A nanobody against a Janibacter Rieske domain protein

The starting design is a nanobody that lays its long CDR3 loop along a strand of its target, a Rieske domain-containing protein from Janibacter, while its other residues meet nearby target loops. All structures and binding effects described here come from computation, not from measurement.

Target sequence: MSWTTVCDVETIGLDEAVLALVDGEQVAVVRTAGGEVFAVDQRDPYSGAHVMARGIVGTRGDRPCLVSPMYKQVFDLRTGACLDTVGGEERVLPTWPVRVEAGRVLVGSGRNTGATPTSSPEPSPVGA

Starting nanobody: QVQLQESGGGLVAAGGSLRLSCAASGNISSIDSMGWYRQAPGKERELVASIYSDGSTFYADSVKGRFTISRDNAKNTVYLAMASLKPEDTAVYYCAAFAQISGGLSGGFLIYKNYWGQGTQVTVSS

Here is the predicted structure of the unmutated complex.
């Protein structure tokens, strides 16, 4: 796993997203009101548009989320799962490893494109 | 830094028209794209329209055919022409510019973020 320093953490406002270029990839980096930092693809998997850093940071219950500027899709920032899928095709917003070290945001090379547990219909803590 | 000044909001009867303006100043060369968002009471802010550097545009489904975004590059101003207004269009309208900040800590990384205007109220009466 390689790590790329992209900015000072305070460059990203609370409930704000920024676009960072990481090894030729477009990555949206989000800092929540609680100070957690997340990294996801800039590309919206439904529309194909590179817009996620223009989205709105918020929550759904306890889940930090990013609302696509196309406003129809809400993505869980921890898992990339779309929270508002209405019986249709599930598409995941890929996530990137991220950490804060000495006040700096680092994005890791291990992009996660896989399915998430929150898409399971099995009995789970989220009350199926 | 980028500063945005909105104007053109107000009260209008249903079926009427308004034209919003957003003048950009400051580090204008850093702007990648501009757009309009709106926030109605009790709702989350939503994208209404965008205009990108190549001139392409995007519209939310709820406003397609009624709203037109345009740009005057000489004035660094983006407009939202709103026609056939409905009470559902009542909201605070925010101009946004997606613009580059000075590069990251090392390696010349480019960071982009939204800059926001203060908002202008649009109220559509029935």
């Amino acid at each position: 796993m390689s790590w790329t320093t992209v900015c000072d953490v305070e460059t990203i406002g609370l409930d704000e997203a920024v676009l960072a270029l990481v090894d030729g990839e477009q990555v949206a980096v989000v800092r929540t009101a609680g100070g957690e930092v997340f990294a996801v693809d800039q590309r919206d998997p439904y529309s194909g548009a590179h817009v996620m850093a223009r989205g709105i940071v918020g929550t759904r219950g306890d889940r930090p989320c990013l609302v696509s500027p196309m406003y129809k899709q809400v993505f869980d920032l921890r898992t990339g799962a779309c929270l508002d899928t209405v019986g249709g095709e599930e598409r995941v917003l890929p996530t990137w490893p991220v950490r804060v070290e000495a006040g700096r945001v680092l994005v890791g090379s291990g992009r996660n494109t896989g399915a998430t547990p929150t898409s399971s219909p099995e009995p789970s803590p989220v009350g199926a | 830094q980028v500063q945005l000044q909105e104007s053109g909001g107000g009260l209008v009867a249903a079926g009427g028209s308004l034209r919003l303006s957003c003048a950009a100043s400051g580090n204008i060369s850093s702007i990648d794209s501009m757009g309009w968002y709106r926030q109605a009471p009790g709702k989350e802010r939503e994208l209404v329209a965008s205009i990108y550097s190549d001139g392409s545009t995007f519209y939310a489904d709820s406003v397609k055919g009624r709203f037109t975004i345009s740009r005057d590059n000489a004035k660094n101003t983006v407009y939202l022409a709103m026609a056939s207004l409905k009470p559902e269009d009542t909201a605070v309208y925010y101009c946004a510019a997606f613009a580059q900040i000075s590069g990251g800590l090392s390696g010349g990384f480019l960071i982009y973020k939204n800059y926001w205007g203060q908002g202008t109220q649009v109220t559509v009466s029935s």

Residues are numbered sequentially along each chain, not by an antibody scheme. In CDR3, binder Tyr112 pairs backbone to backbone with target Leu19, and binder Phe109, Leu110 and Ile111 cover the neighboring, largely nonpolar surface. Target Arg54 is surrounded by binder Ser33, Tyr37, Tyr52, Phe98 and Asn114. Binder Leu47 and Phe58 rest on target Pro69 and Met70, respectively. Each step mutates the template, meaning the best design so far, and is compared with it.

True or false: relative to the template, phenylalanine 109 to tryptophan would favor binding. False; it is predicted to disfavor binding. In CDR3, Phe109 lies against target Thr4 and Val22. Tryptophan keeps both, reaches target Leu21 and hydrogen bonds to the backbone of target Thr5. However, binder Ile111 loses target Cys7, and binder Lys113 stops packing on target Val18. The larger ring may gain its contacts by unseating the rest of the loop.

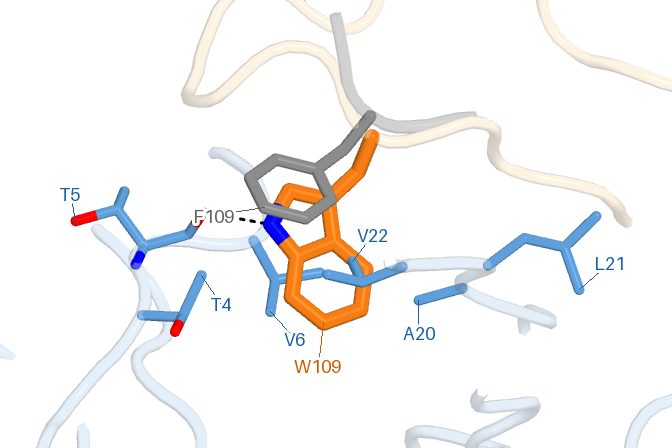
Phenylalanine 109 to tryptophan near target Thr4, Thr5, Leu21 and Val22, with the old side chain gray, the new one orange and target residues blue. Only one of the repeated predictions is pictured each time, with dashes for its possible hydrogen bonds; the text follows the consensus of the predictions, so the two can differ.

Is the nanobody a worse binder after serine 33 to leucine and phenylalanine 98 to glutamate? Yes, it is predicted to bind far worse. Ser33 in CDR1 hydrogen bonds to target Arg54, and Phe98 in CDR3 sits against target Leu19, Ala53 and Arg54. The variant cannot be placed reliably on the target. Leucine has no hydroxyl to offer, and glutamate brings a charge to a partly nonpolar patch, so either mutation could be responsible.

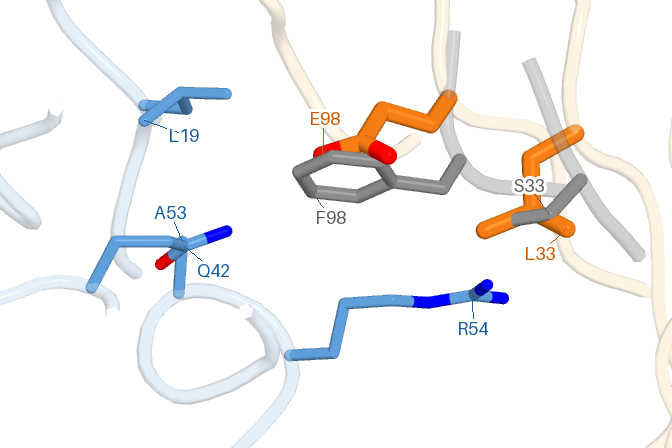
Serine 33 to leucine and phenylalanine 98 to glutamate, with target Leu19, Ala53 and Arg54.

Might the tyrosine 112 to aspartate variant be expected to bind more poorly? Yes, much poorer binding is expected. Tyr112 both pairs with the backbone of target Leu19 and packs against that residue, whereas the variant has no dependable pose. Aspartate could in principle make the same backbone bond, but it is short, charged and unfavorable in strands. The aromatic ring probably helps hold the pairing in place.

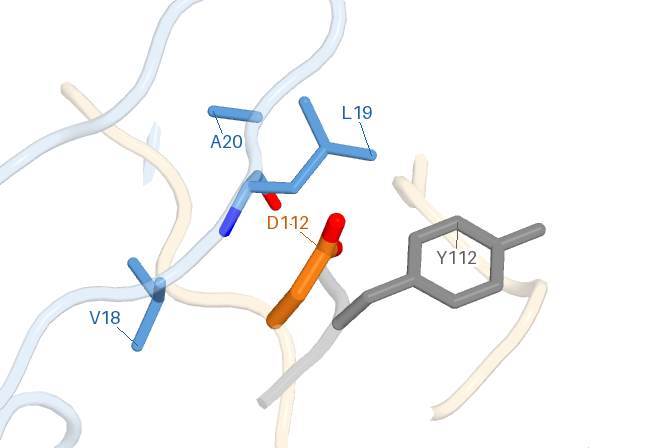
Tyrosine 112 to aspartate, laid onto the template's pose beside target Val18, Leu19 and Ala20.

True or false: phenylalanine 109 to lysine would strengthen binding. False; the prediction is much weaker binding. The ring that covers target Thr4 and Val22 gives way to a flexible, charged chain, and the binding position becomes uncertain. Since tryptophan also loses ground here, though less, the site seems to suit a nonpolar ring of moderate size.

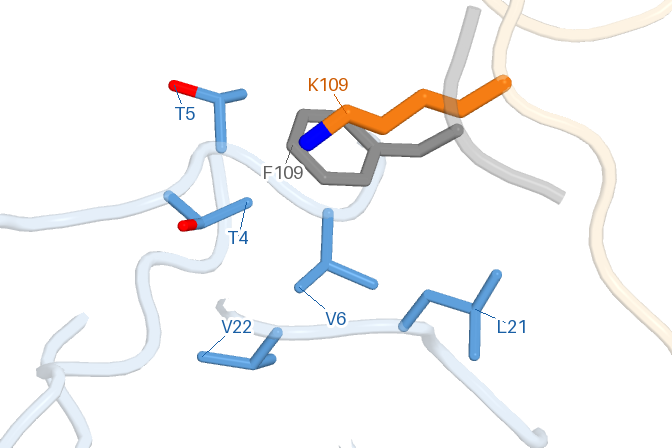
Phenylalanine 109 to lysine, with target Thr4, Leu21 and Val22.

Does glycine 35 to threonine make this a worse binder? Yes, far worse in the model. Gly35, in CDR1, has no lasting contact with the target, so lost contacts cannot explain why the variant finds no convincing pose. One possibility is that threonine, which branches close to the backbone, crowds the space near target Arg54 without complementing its charge.

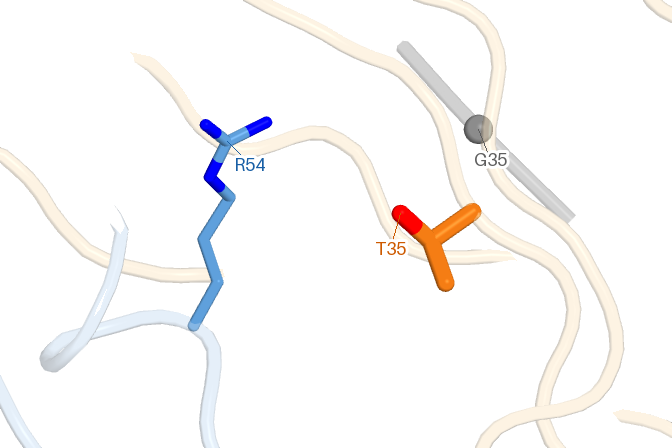
Glycine 35 to threonine, with target Arg54.

Might leucine 105 to arginine be expected to weaken binding? Yes, it is predicted to weaken it greatly. Leu105 in CDR3 rests against target Asp8 and Arg104. Arginine might pair with the aspartate, but no trustworthy complex emerges. Repulsion from target Arg104, or the loss of a nonpolar packing surface, could outweigh that attraction.

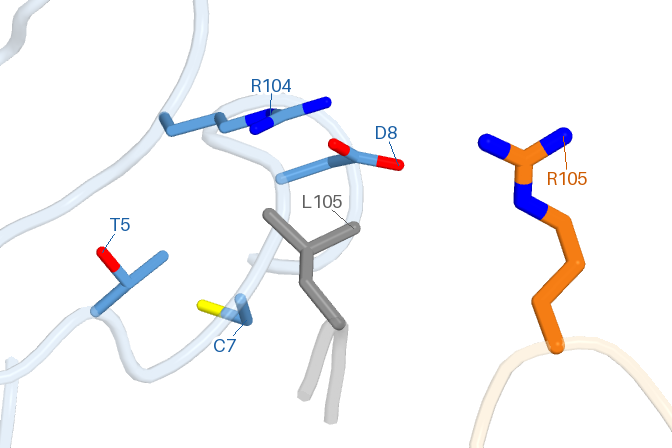
Leucine 105 to arginine, laid onto the template's pose near target Asp8 and Arg104.

True or false: phenylalanine 58 to isoleucine would favor binding. False; computed binding is weaker. Phe58 in CDR2 leans on target Met70, and with isoleucine the nanobody's placement is in doubt. Both side chains are hydrophobic, so that property is evidently not enough. The branched shape of isoleucine may fit this spot poorly.

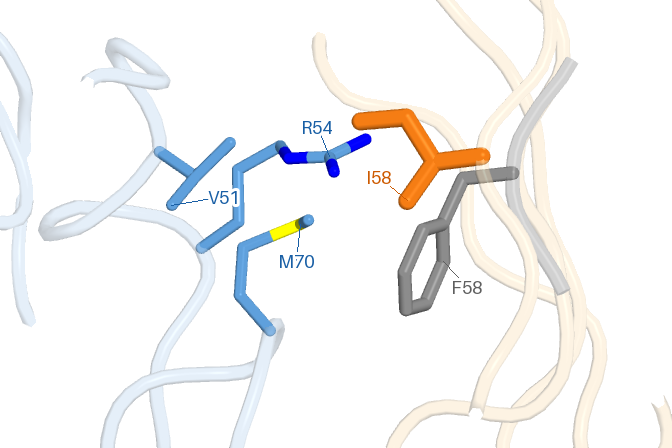
Phenylalanine 58 to isoleucine, with target Val51, Arg54 and Met70.

Is the nanobody a worse binder after isoleucine 101 to leucine and asparagine 114 to tyrosine? Yes, its predicted binding is far worse. Of these CDR3 residues, Ile101 only grazes target Thr11, while Asn114 hydrogen bonds to the backbone of target Arg54. The variant has no reliable pose. Replacing a compact amide with a bulky ring looks the likelier cause, but the two mutations are not tested apart.

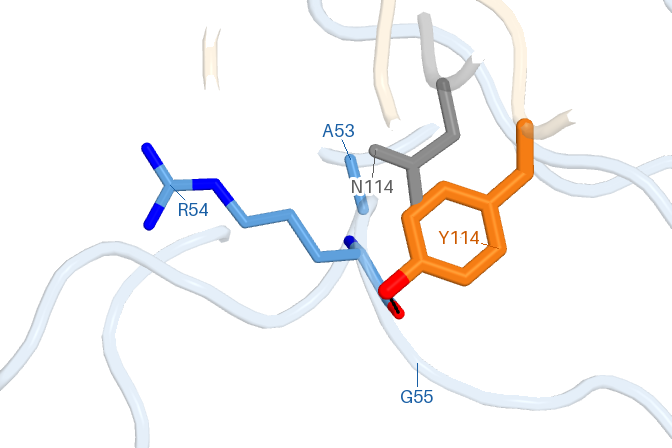
Asparagine 114 to tyrosine, with target Ala53, Arg54 and Gly55.

Might the leucine 105 to serine variant bind more poorly? Yes, much poorer binding is expected. Serine is too short to reproduce leucine's packing on target Asp8 and Arg104, and the model cannot settle on a complex. Taken with the arginine result, this suggests that the position needs a substantial, uncharged side chain.

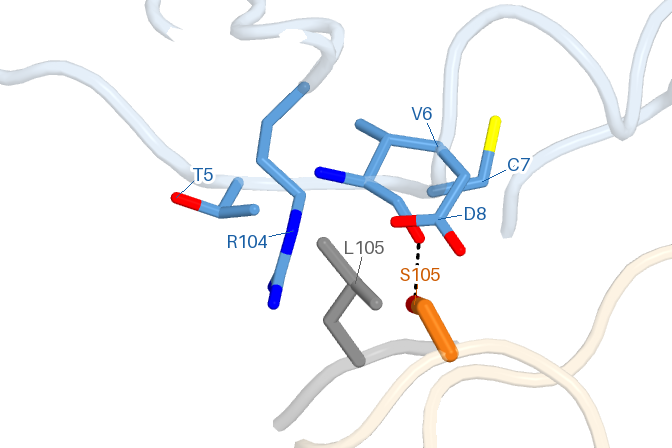
Leucine 105 to serine, with target Cys7, Asp8 and Arg104.

True or false: glycine 35 to aspartate together with phenylalanine 98 to leucine would favor binding. True, according to the prediction. Where glycine makes no steady contact, Asp35 packs against target Arg54 and forms a salt bridge with it. Leu98 keeps phenylalanine's contacts with target Leu19 and Arg54 but gives up Ala53.

The pose also shifts. Binder Asp32 now touches target Leu19 and hydrogen bonds to target Gln26, and binder Tyr37 trades its backbone hydrogen bond to target Arg54 for packing. Binder Glu44 loses a salt bridge to target Arg60, and binder Phe109 leaves target Thr4. Aspartate supplies the complementary charge that threonine lacks, and the smaller leucine may make room, but neither can be credited alone. Both mutations enter the template.

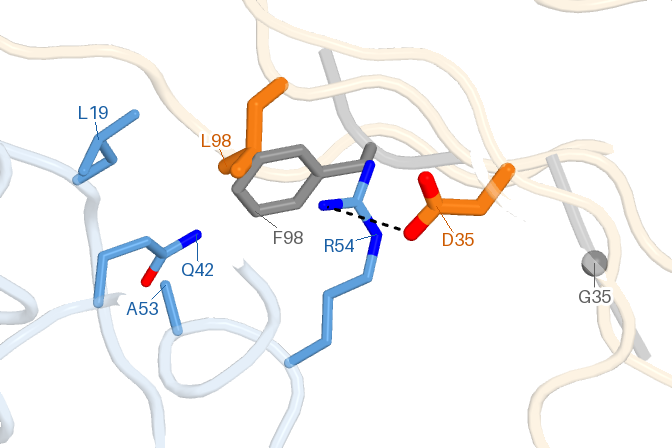
Glycine 35 to aspartate and phenylalanine 98 to leucine, with target Leu19, Ala53 and Arg54.

Is the nanobody a worse binder after phenylalanine 58 to asparagine? No, it is predicted to bind better. In the shifted pose Phe58 touches target Ser47, Ala49 and Met70, while Asn58 retains only Ala49, so the contacts do not explain the gain. A small polar residue may sit more easily against these loops. Isoleucine was tried on a different template, which limits that comparison. Asn58 is carried forward.

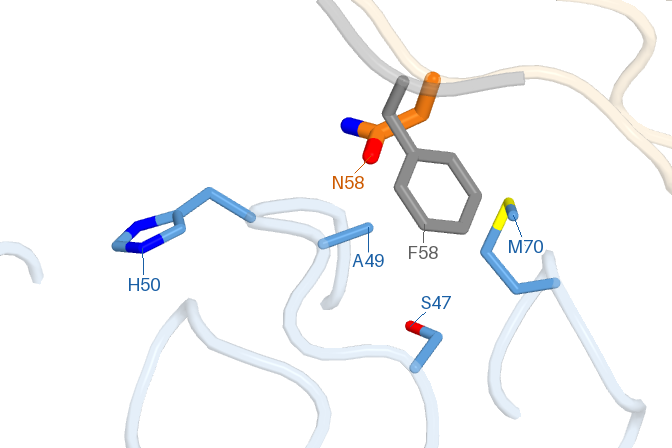
Phenylalanine 58 to asparagine, with target Ser47, Ala49 and Met70.

Might a variant with tyrosine 59 to valine and leucine 105 to tyrosine be expected to bind more poorly? No; it should bind better. Position 59 in CDR2 only brushes target Met70, before and after. Binder Leu105 by now packs on target Thr11, and tyrosine, also bulky and uncharged, does the same.

The gains lie next door. Binder Ser106 pairs backbones with target Asp8 and makes a backbone hydrogen bond to target Thr11, and binder Gly107 pairs with target Cys7, although binder Ile111 loses Thr11. CDR3 appears better aligned with the target strand. The template takes both mutations.

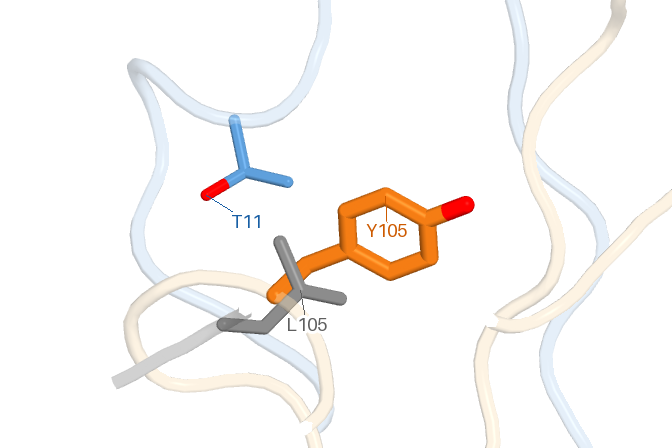
Leucine 105 to tyrosine, with target Thr11.

True or false: returning valine 59 to tyrosine would favor binding. False; it is predicted to disfavor binding. Either residue scarcely reaches target Met70. Elsewhere, binder Phe109 gains target Val6 and Arg104, but binder Ser33 loses its hydrogen bond to target Arg54, binder Arg45 its backbone bond to target Lys72, and binder Tyr105 its packing on target Thr11. This reversal shows that Val59 contributes in the model, presumably by influencing how the nanobody sits. The template keeps valine.

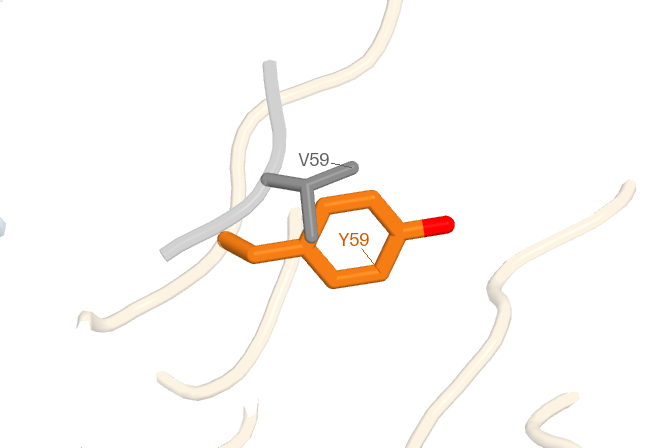
Valine 59 to tyrosine, with no target residue close enough to be drawn.

Do tyrosine 112 to tryptophan and asparagine 114 to arginine make this a worse binder? Yes, weaker binding is predicted. Trp112 preserves tyrosine's backbone pairing with target Leu19 and its packing on Leu19 and Leu21. In the template, Asn114 hydrogen bonds to target Arg54 and to the backbones of Ala17 and Ala53. Arg114 instead forms a salt bridge with target Glu16, packs on Arg54 and bonds to the backbones of Arg54 and Gly55.

The pose moves, restoring the salt bridge from binder Glu44 to target Arg60 and bringing binder Tyr37 to target Ile56 and the Arg54 backbone. Meanwhile binder Asp32 loses target Leu19 and Gln26, and binder Asp35 no longer packs on target Arg54. The long arginine may push the nanobody out of position, though tryptophan could share the blame.

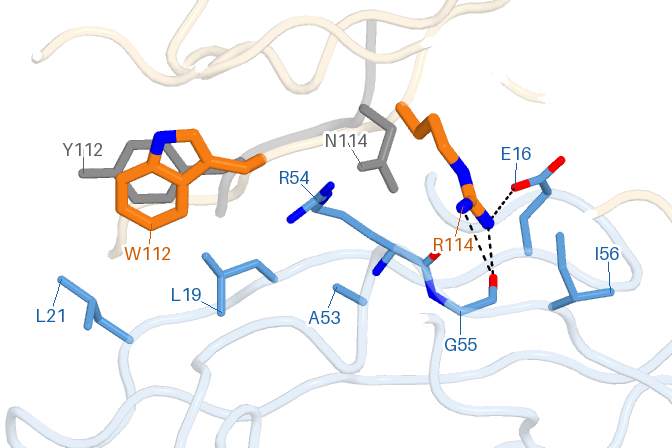
Tyrosine 112 to tryptophan and asparagine 114 to arginine, with target Glu16, Leu19, Leu21, Arg54 and Gly55.

Might aspartate 32 to histidine with glycine 107 to glutamate be expected to weaken binding? Yes, poorer binding is expected. His32 in CDR1 keeps aspartate's contacts with target Leu19 and Gln26. Glu107 packs on target Arg104 and forms a salt bridge with it, but glycine's backbone pairing with target Cys7 disappears. So do the backbone bonds from binder Ser106 to target Asp8 and Thr11, and the bond from binder Lys113 to the Thr11 backbone. The loop may need glycine's flexibility more than a salt bridge, although an effect of histidine cannot be excluded.

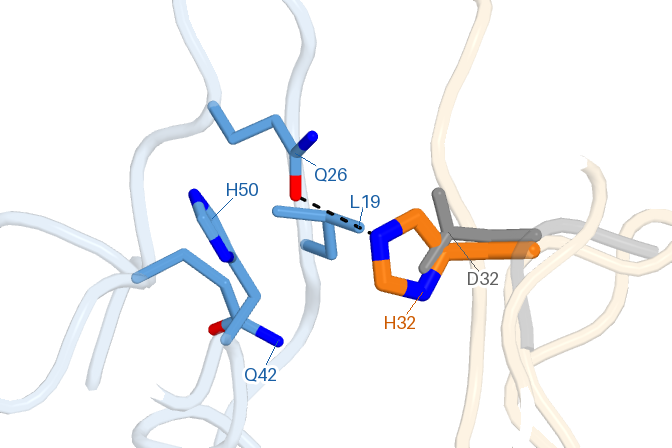
Aspartate 32 to histidine, with target Leu19 and Gln26.

The best design overall carries glycine 35 to aspartate, phenylalanine 58 to asparagine, tyrosine 59 to valine, phenylalanine 98 to leucine and leucine 105 to tyrosine. Its interface is modelled with confidence, and it is predicted to bind far better than the start.

Final nanobody: QVQLQESGGGLVAAGGSLRLSCAASGNISSIDSMDWYRQAPGKERELVASIYSDGSTNVADSVKGRFTISRDNAKNTVYLAMASLKPEDTAVYYCAALAQISGGYSGGFLIYKNYWGQGTQVTVSS

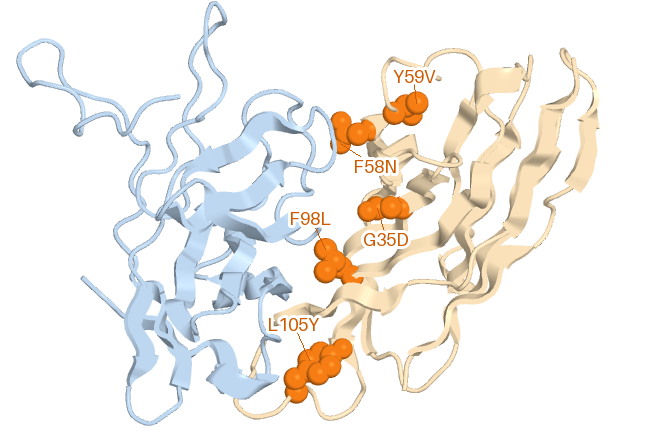
The final complex, with the target pale blue, the binder pale orange and the side chains that differ from the start as orange spheres.

For this target, the predictions favor a CDR3 that pairs its backbone with two strands: binder Ser106 and Gly107 with target Asp8 and Cys7, and binder Leu110 and Tyr112 with target Leu21 and Leu19. They favor supporting that loop with a bulky, uncharged residue at binder position 105, phenylalanine at 109 and an aromatic ring at 112. Around target Arg54, the preferred binder residues are Asp35 for charge, Leu98 for packing, and compact Ser33 and Asn114 for hydrogen bonds. At the edge of the interface, Asn58 and Val59 do better than the original aromatic residues.

The predictions argue against charges at binder positions 105, 109 and 112, serine at 105, tryptophan at 109, threonine at 35 and isoleucine at 58. Less certainly, since these mutations come in pairs, they also discourage enlarging Asn114 or replacing Gly107. Throughout, an added contact is a poor bargain in the model when it disturbs the strand pairing or the packing around it.